A methionine on a loop of the target, a ribosomal protein from the Patescibacteria group, offers a hydrophobic foothold in a site rich in lysine and arginine. The binder is a nanobody, numbered sequentially along its chain. All structures here are computed, and the outcomes reflect predictions rather than measured affinities.

Target: MKPKAKKAVKKKVTPKTKVRSKKYQEARKKVDRKRLYSLPEAIKLAQETSISKFNGSIEVHLVVKETGLKGGIKFPHPTGKQTKIAIANEALLKKIEQGKIDFDLLLATPAMMPKLTKYAKILGPKGLMPNPKAGTITDKPEETAKKMAGKTQFKTEVKAPLIHLVIGQVNSKPQELEANFKILIETVGINKINKAIITSTMGPGIKVDLTSI

Starting nanobody: QVQLVESGGGLVQAGGSLRLSCAASGNIFSYKAMGWYRQTPGSQRELVATIRLGDTNFAGNTNYVDSVKGRFTISGDNAKNTVYLQMSSLKPEDTAVYYCNLRGKPNEDGDPDEYWGQGTQVTVSS

Computed backbone of the complex, before any changes:
Amino acid sequence: MKPKAKKAVKKKVTPKTKVRSKKYQEARKKVDRKRLYSLPEAIKLAQETSISKFNGSIEVHLVVKETGLKGGIKFPHPTGKQTKIAIANEALLKKIEQGKIDFDLLLATPAMMPKLTKYAKILGPKGLMPNPKAGTITDKPEETAKKMAGKTQFKTEVKAPLIHLVIGQVNSKPQELEANFKILIETVGINKINKAIITSTMGPGIKVDLTSI
Amino acid sequence: QVQLVESGGGLVQAGGSLRLSCAASGNIFSYKAMGWYRQTPGSQRELVATIRLGDTNFAGNTNYVDSVKGRFTISGDNAKNTVYLQMSSLKPEDTAVYYCNLRGKPNEDGDPDEYWGQGTQVTVSS
């Protein structure tokens, strides 16, 4: 009898969960996956394909040419997103110890930093440790917080040339969303952008024709 | 890979309250949003509430279907990697299996990944 050769076990591709709500499926049918939409069309469609009667966020996802892009942007119209900036003090350290982390940025004085190092295991993996390169270690944390609250920060993902940003809400005036979108494109630089996708929070993505702006 | 586990369902009288929990295993903050859906027999899953995810925390942008506004509150606990649905003033029409959902960011084709829990039964008696 021939010895049976060991069957090489190829690593199986993990099946993705494909359960989608009926509302999402209906919204998805309104979007031609291969079509680029003009900016006004894309915004209207993103608002129309919002699931249910939610006033969710309108988001932009940019495929850019390189990683490492970052910057600040001042939108002409409110986006409905507020960056939650916390200043380290004894009360906040107690909340951090309890695992109550409800902020997006943490500012600290140099004097507070030794106390924060005790929480590096909690804050470090979340990218929340203050550091000099980011300007989050500051002698004037209140002034620094005010300056940072005036702009929306964008950056690429660490491993991918993708930028994600909220530009408004589903019930925002379309012209406000268009203005915010245009400022985003201008700030990033249209020559650095390969593709732009507009979506509502739970809705399908809609590809934008950047030549139409 | 993310797993979602709901808990906190049960039987409650009309007018009562329940808090649903959805504990996530894995990194949820690379995703776009979490939500609660509900489903009655013979119907499709219905979106109830959403909360946006930030880069490292729950962003706090919340939305609700009109039928639950003022009665339900969605919230997150970063430390426990858990989203909650606080339900008050419950009505018989709120009876359903409640599902936790995690929605990914769109890929180049606009089709985000999506994950579901197994569901938790909520029954509201009159």

Mutations always refer to the nanobody, and each variant is made from and compared with the template, the best design so far.

## Variant 1: E114Y

E114, in CDR3, forms a salt bridge with the target's R20. What happens with tyrosine there?

Prediction: Binding is predicted to suffer, and the complex cannot be placed reliably. A neutral ring probably makes a poor substitute for a carboxylate beside arginine.

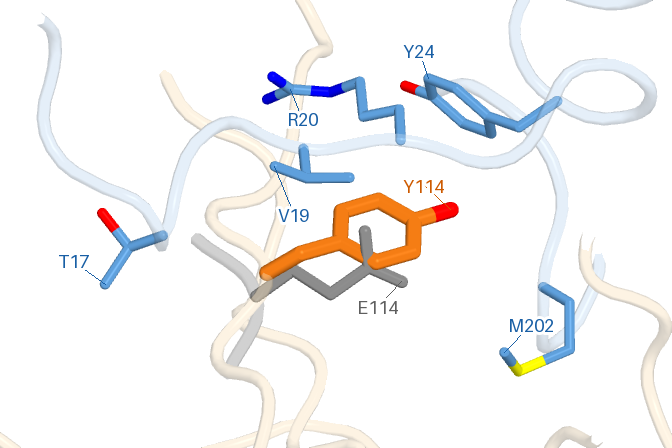
E114Y near target R20 and Y24, with the old side chain gray, the new one orange and target residues blue. Throughout, dashed lines are the polar contacts of just the one model drawn; the text goes by what most predictions agree on, which may be fewer bonds.

## Variant 2: E114S

How does a small, polar serine fare in place of the same partner of target R20?

Prediction: It scores below the template, again without a dependable pose. Since large and small replacements both lose, the missing charge is a likelier cause than size.

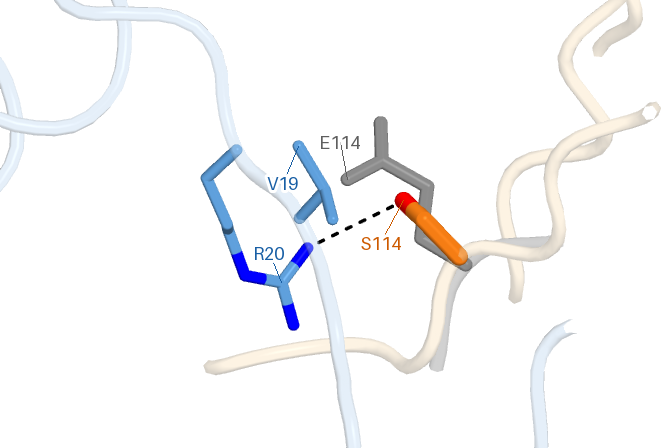
E114S with target V19 and R20.

## Variant 3: T56S

T56, in CDR2, rests against target K126. Does removing its methyl group matter?

Prediction: The variant scores level with the template, which stays. S56 has no lasting target contact, suggesting that this one contributes little.

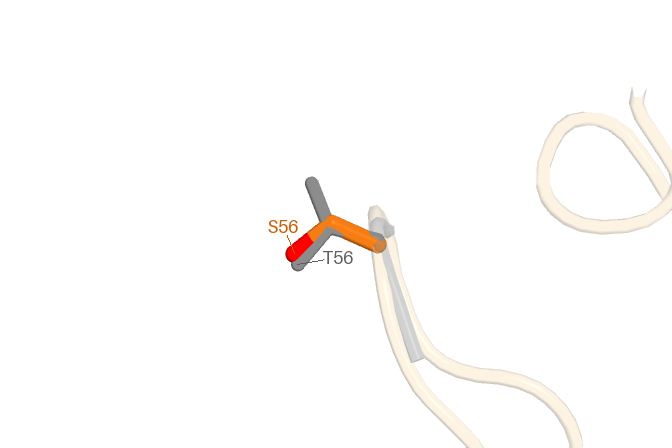
T56S, with the old binder overlaid on the new pose and no target residue near enough to draw.

## Variant 4: F58W+D111E+E114S

F58, in CDR2, has no regular target partner. In CDR3, D111 pairs with target R28 and R33, and E114 with R20. What do these mutations do together?

Prediction: They yield a poorer predicted binder with an uncertain pose. E114S already loses alone, so F58W and D111E cannot be judged.

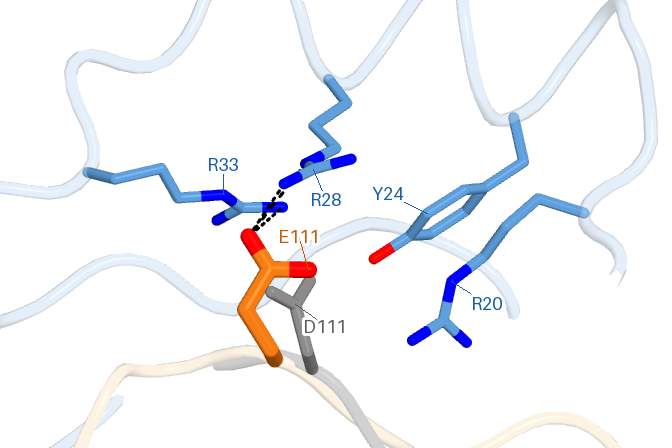
D111E among target R20, Y24, R28 and R33.

## Variant 5: D111Y

D111 lies against target R28 and forms salt bridges with it and R33. How does an aromatic ring compare?

Prediction: This is a predicted loss, and no trustworthy pose emerges. Tyrosine can stack on arginine, but this cluster seems to prefer a compact negative charge.

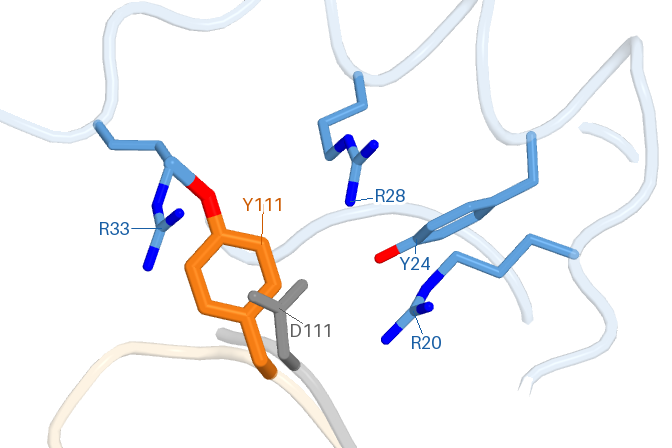
D111Y among target R20, Y24, R28 and R33.

## Variant 6: F58Y

F58 makes no consistent contact with the target. What does an added hydroxyl do?

Prediction: F58Y is predicted to improve binding and joins the template. Y58 still lacks a steady partner, while D111 now leans on target R33 and E114 on R20. Any effect appears indirect, and the contacts do not explain it.

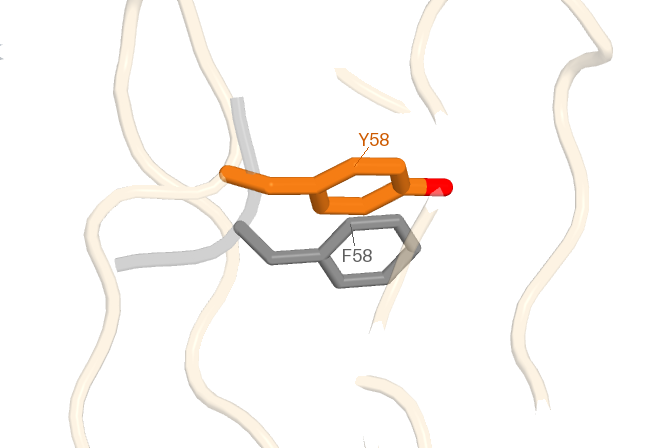
F58Y, with no target residue near enough to draw.

## Variant 7: S30G

S30, in CDR1, also has no lasting target contact. What follows from removing its side chain?

Prediction: The variant scores below the template, with an unreliable pose. No lost side-chain contact accounts for this, though glycine may loosen the loop that carries the nanobody's K32.

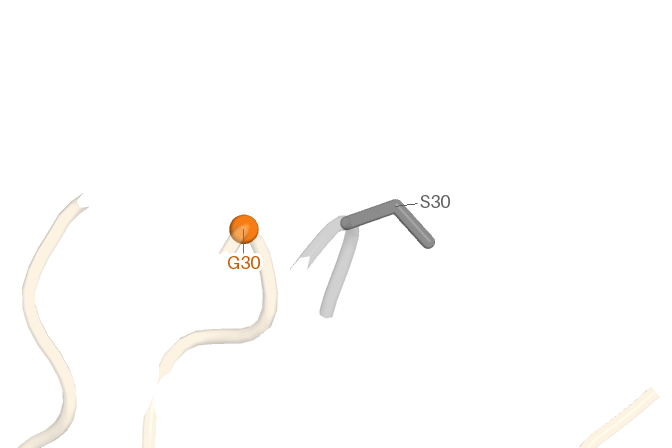
S30G, with no target residue within drawing range.

## Variant 8: D109W

In the template, D109 of CDR3 forms salt bridges with target R33 and K207. How does tryptophan fare between them?

Prediction: D109W is predicted to impair binding, and the arrangement of the complex is left uncertain. Losing charge and adding bulk plausibly both hurt in this basic patch.

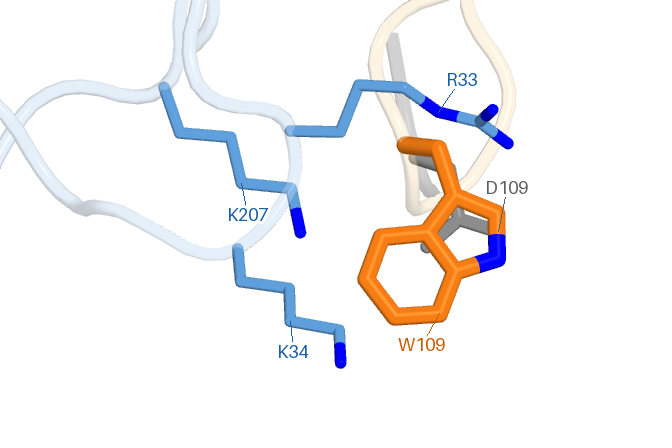
D109W with target R33, K34 and K207.

## Variant 9: T56S

With Y58 in place, T56 touches target K155. What does serine do in this setting?

Prediction: There is no appreciable change, and the template keeps threonine. S56 only grazes target D104 and K155. The nanobody's R52 loses target V166 and D109 loses its bridge to R33, apparently at little cost.

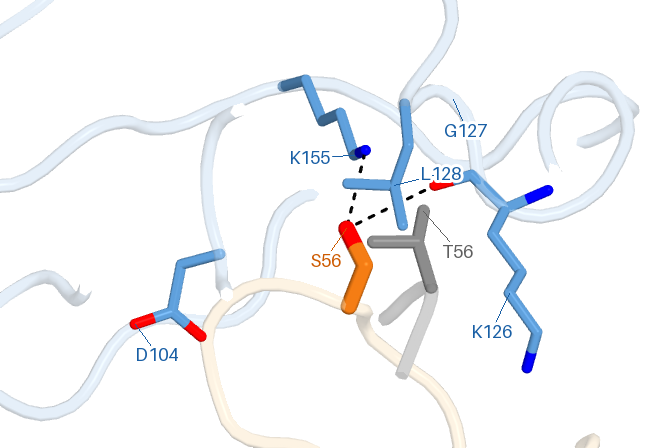
T56S near target D104, K126 and K155.

## Variant 10: P112S

The backbone of P112, in CDR3, hydrogen-bonds to target R20. What happens when serine replaces the rigid ring?

Prediction: The result is a better predicted binder, and S112 is carried forward. Its backbone bonds to both R20 and Y24 of the target. D111 gains contact with R20, and D113 touches target K18 and takes over the R20 salt bridge from E114. The nanobody's R103 no longer sits near R20's like charge, although Y37 loses target M202. A freer backbone may let this acidic stretch settle better.

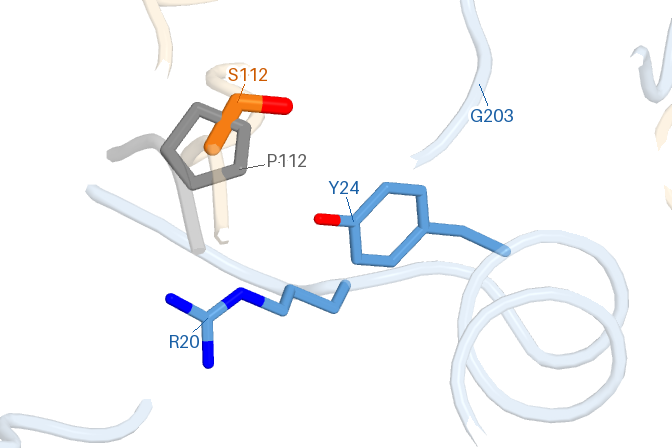
P112S with target R20, Y24 and G203.

## Variant 11: K32P+R103Y+D109L

K32, in CDR1, hydrogen-bonds to target T199 and the backbone of S200 and T201. R103, in CDR3, lies against target Y24 and M202 and bonds to the M202 backbone. D109 pairs with target R33 and K207, and its backbone bonds to R28. What is their combined replacement worth?

Prediction: The predicted loss is large, with no credible pose. Proline cannot supply lysine's hydrogen bonds and leucine cannot form salt bridges, but the blame cannot be divided among the mutations.

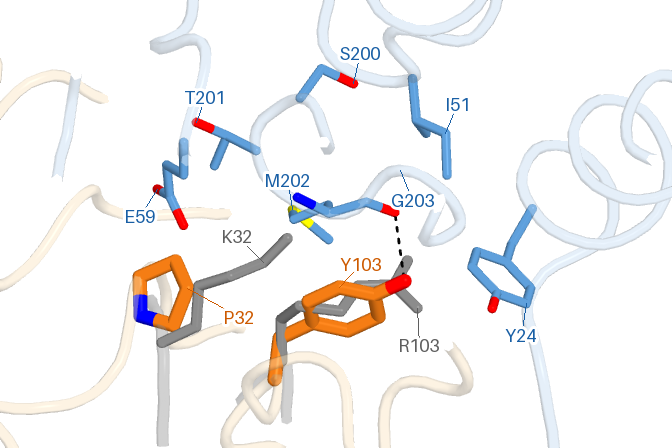
R103Y and K32P near target Y24, E59 and S200 through G203.

## Variant 12: G54L+N101Y+R103L

G54, in CDR2, has no steady partner, and N101, in CDR3, only brushes target M202. R103 contacts target Y24 and M202, including the latter's backbone. How do more hydrophobic residues fare here?

Prediction: Together they give a predicted gain and become part of the template. The pose shifts, with L54 against target H164, Y101 against M202, and L103 against Y24 and M202. K32 gains target H61 and the G203 backbone, while K105 loses H164 and both D111 and S112 give up contacts with R20. Covering the methionine and shedding a positive charge near a basic surface could both help, but no mutation is isolated.

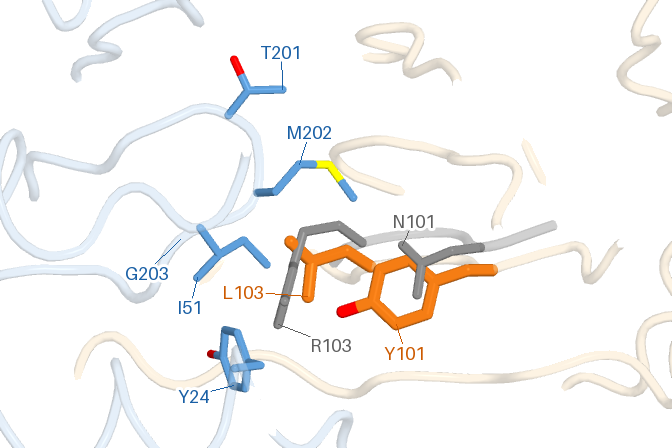
R103L and N101Y around target Y24 and M202.

## Variant 13: K105R

K105, in CDR3, now forms a salt bridge with target E157. How does arginine compare?

Prediction: K105R scores below the template. The bridge survives, R105 adds contact with target L162, and framework L47 reaches M202. These contacts do not explain the loss, a reminder that touching more need not help.

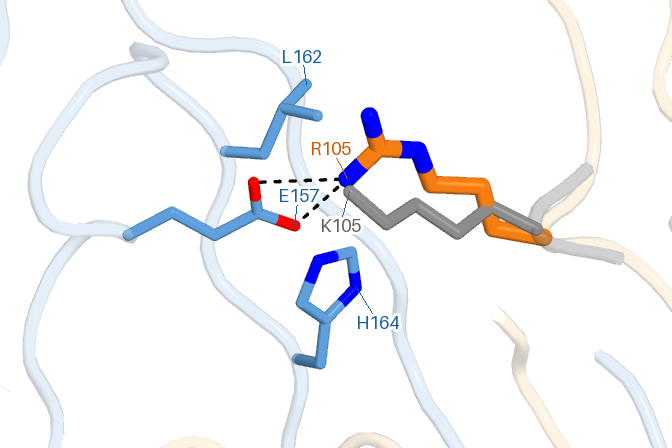
K105R with target E157, L162 and H164.

## Variant 14: I28L

I28, in CDR1, has no persistent target contact. Does its isomer behave differently?

Prediction: Predicted binding is essentially unchanged, and I28 stays. Leucine finds no steady partner either, as might be expected of a conservative swap outside the interface.

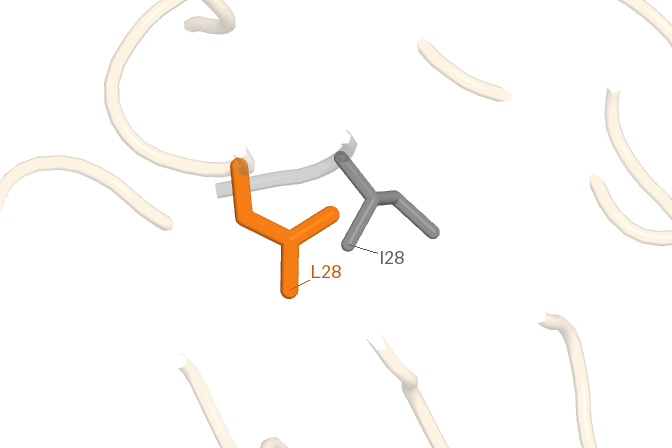
I28L, with no target residue close enough to show.

## Variant 15: K32R+P106F+E114L

K32 touches target H61 and bonds to T199 and the backbone of S200, T201 and G203. P106, in CDR3, rests on target H61 and I197. E114 lies along target R20 and Y24 and hydrogen-bonds to S21. What do these substitutions produce?

Prediction: The combination is a poorer predicted binder, in a shifted pose, and is dropped. R32 gains a salt bridge to target E59 but keeps only the T201 bond. F106 extends to target T199 and G205, while L114 retains only R20. The nanobody's T50 and L103 lose M202, although Y37 gains it. Lost hydrogen bonds and altered packing may outweigh the additions, with no single mutation identifiable as the cause.

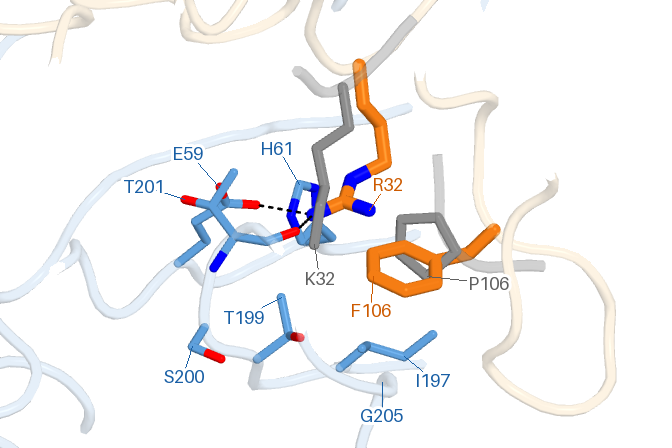
K32R and P106F near target E59, H61, I197 and T199.

## What the predictions favor

The best design is variant 12, which carries G54L+F58Y+N101Y+R103L+P112S. It is a far better predicted binder than the start, with a moderately confident modelled interface.

Final nanobody: QVQLVESGGGLVQAGGSLRLSCAASGNIFSYKAMGWYRQTPGSQRELVATIRLLDTNYAGNTNYVDSVKGRFTISGDNAKNTVYLQMSSLKPEDTAVYYCYLLGKPNEDGDSDEYWGQGTQVTVSS

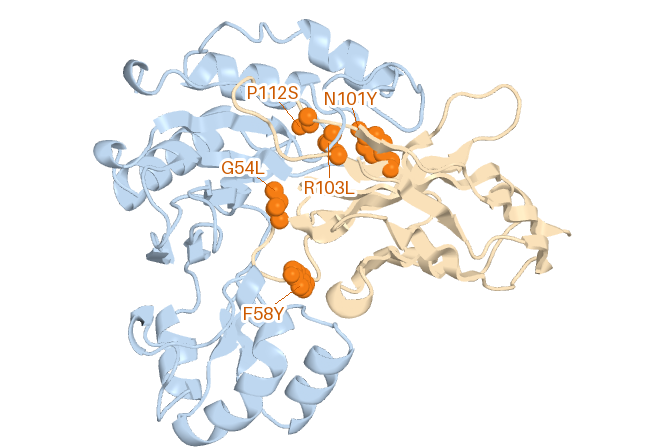
The final complex, with the target pale blue, the binder pale orange and side chains that differ from the start as orange spheres.

The predictions favor hydrophobic cover for target M202, supplied by T50, Y101 and L103, with L54 against target H164. The evidence for positions 54, 101 and 103 is collective. Framework L47, N63 and V65 gather around target F54, and K32 anchors the target's T199 to G203 stretch through hydrogen bonds.

Around this core, the models favor complementary charge. D109 and D111 meet target K207, R20 and R28, while E114 lies beside R20 and bonds to S21. Lysine is preferred to arginine at 105, opposite target E157. Serine beats proline at 112, and tyrosine beats phenylalanine at 58 for unclear reasons, while conservative swaps at 28 and 56 make little difference.

The changes to avoid, on these predictions, are neutral replacements for the acids at 109, 111 and 114, glycine at 30, and combinations that disturb K32's hydrogen bonds.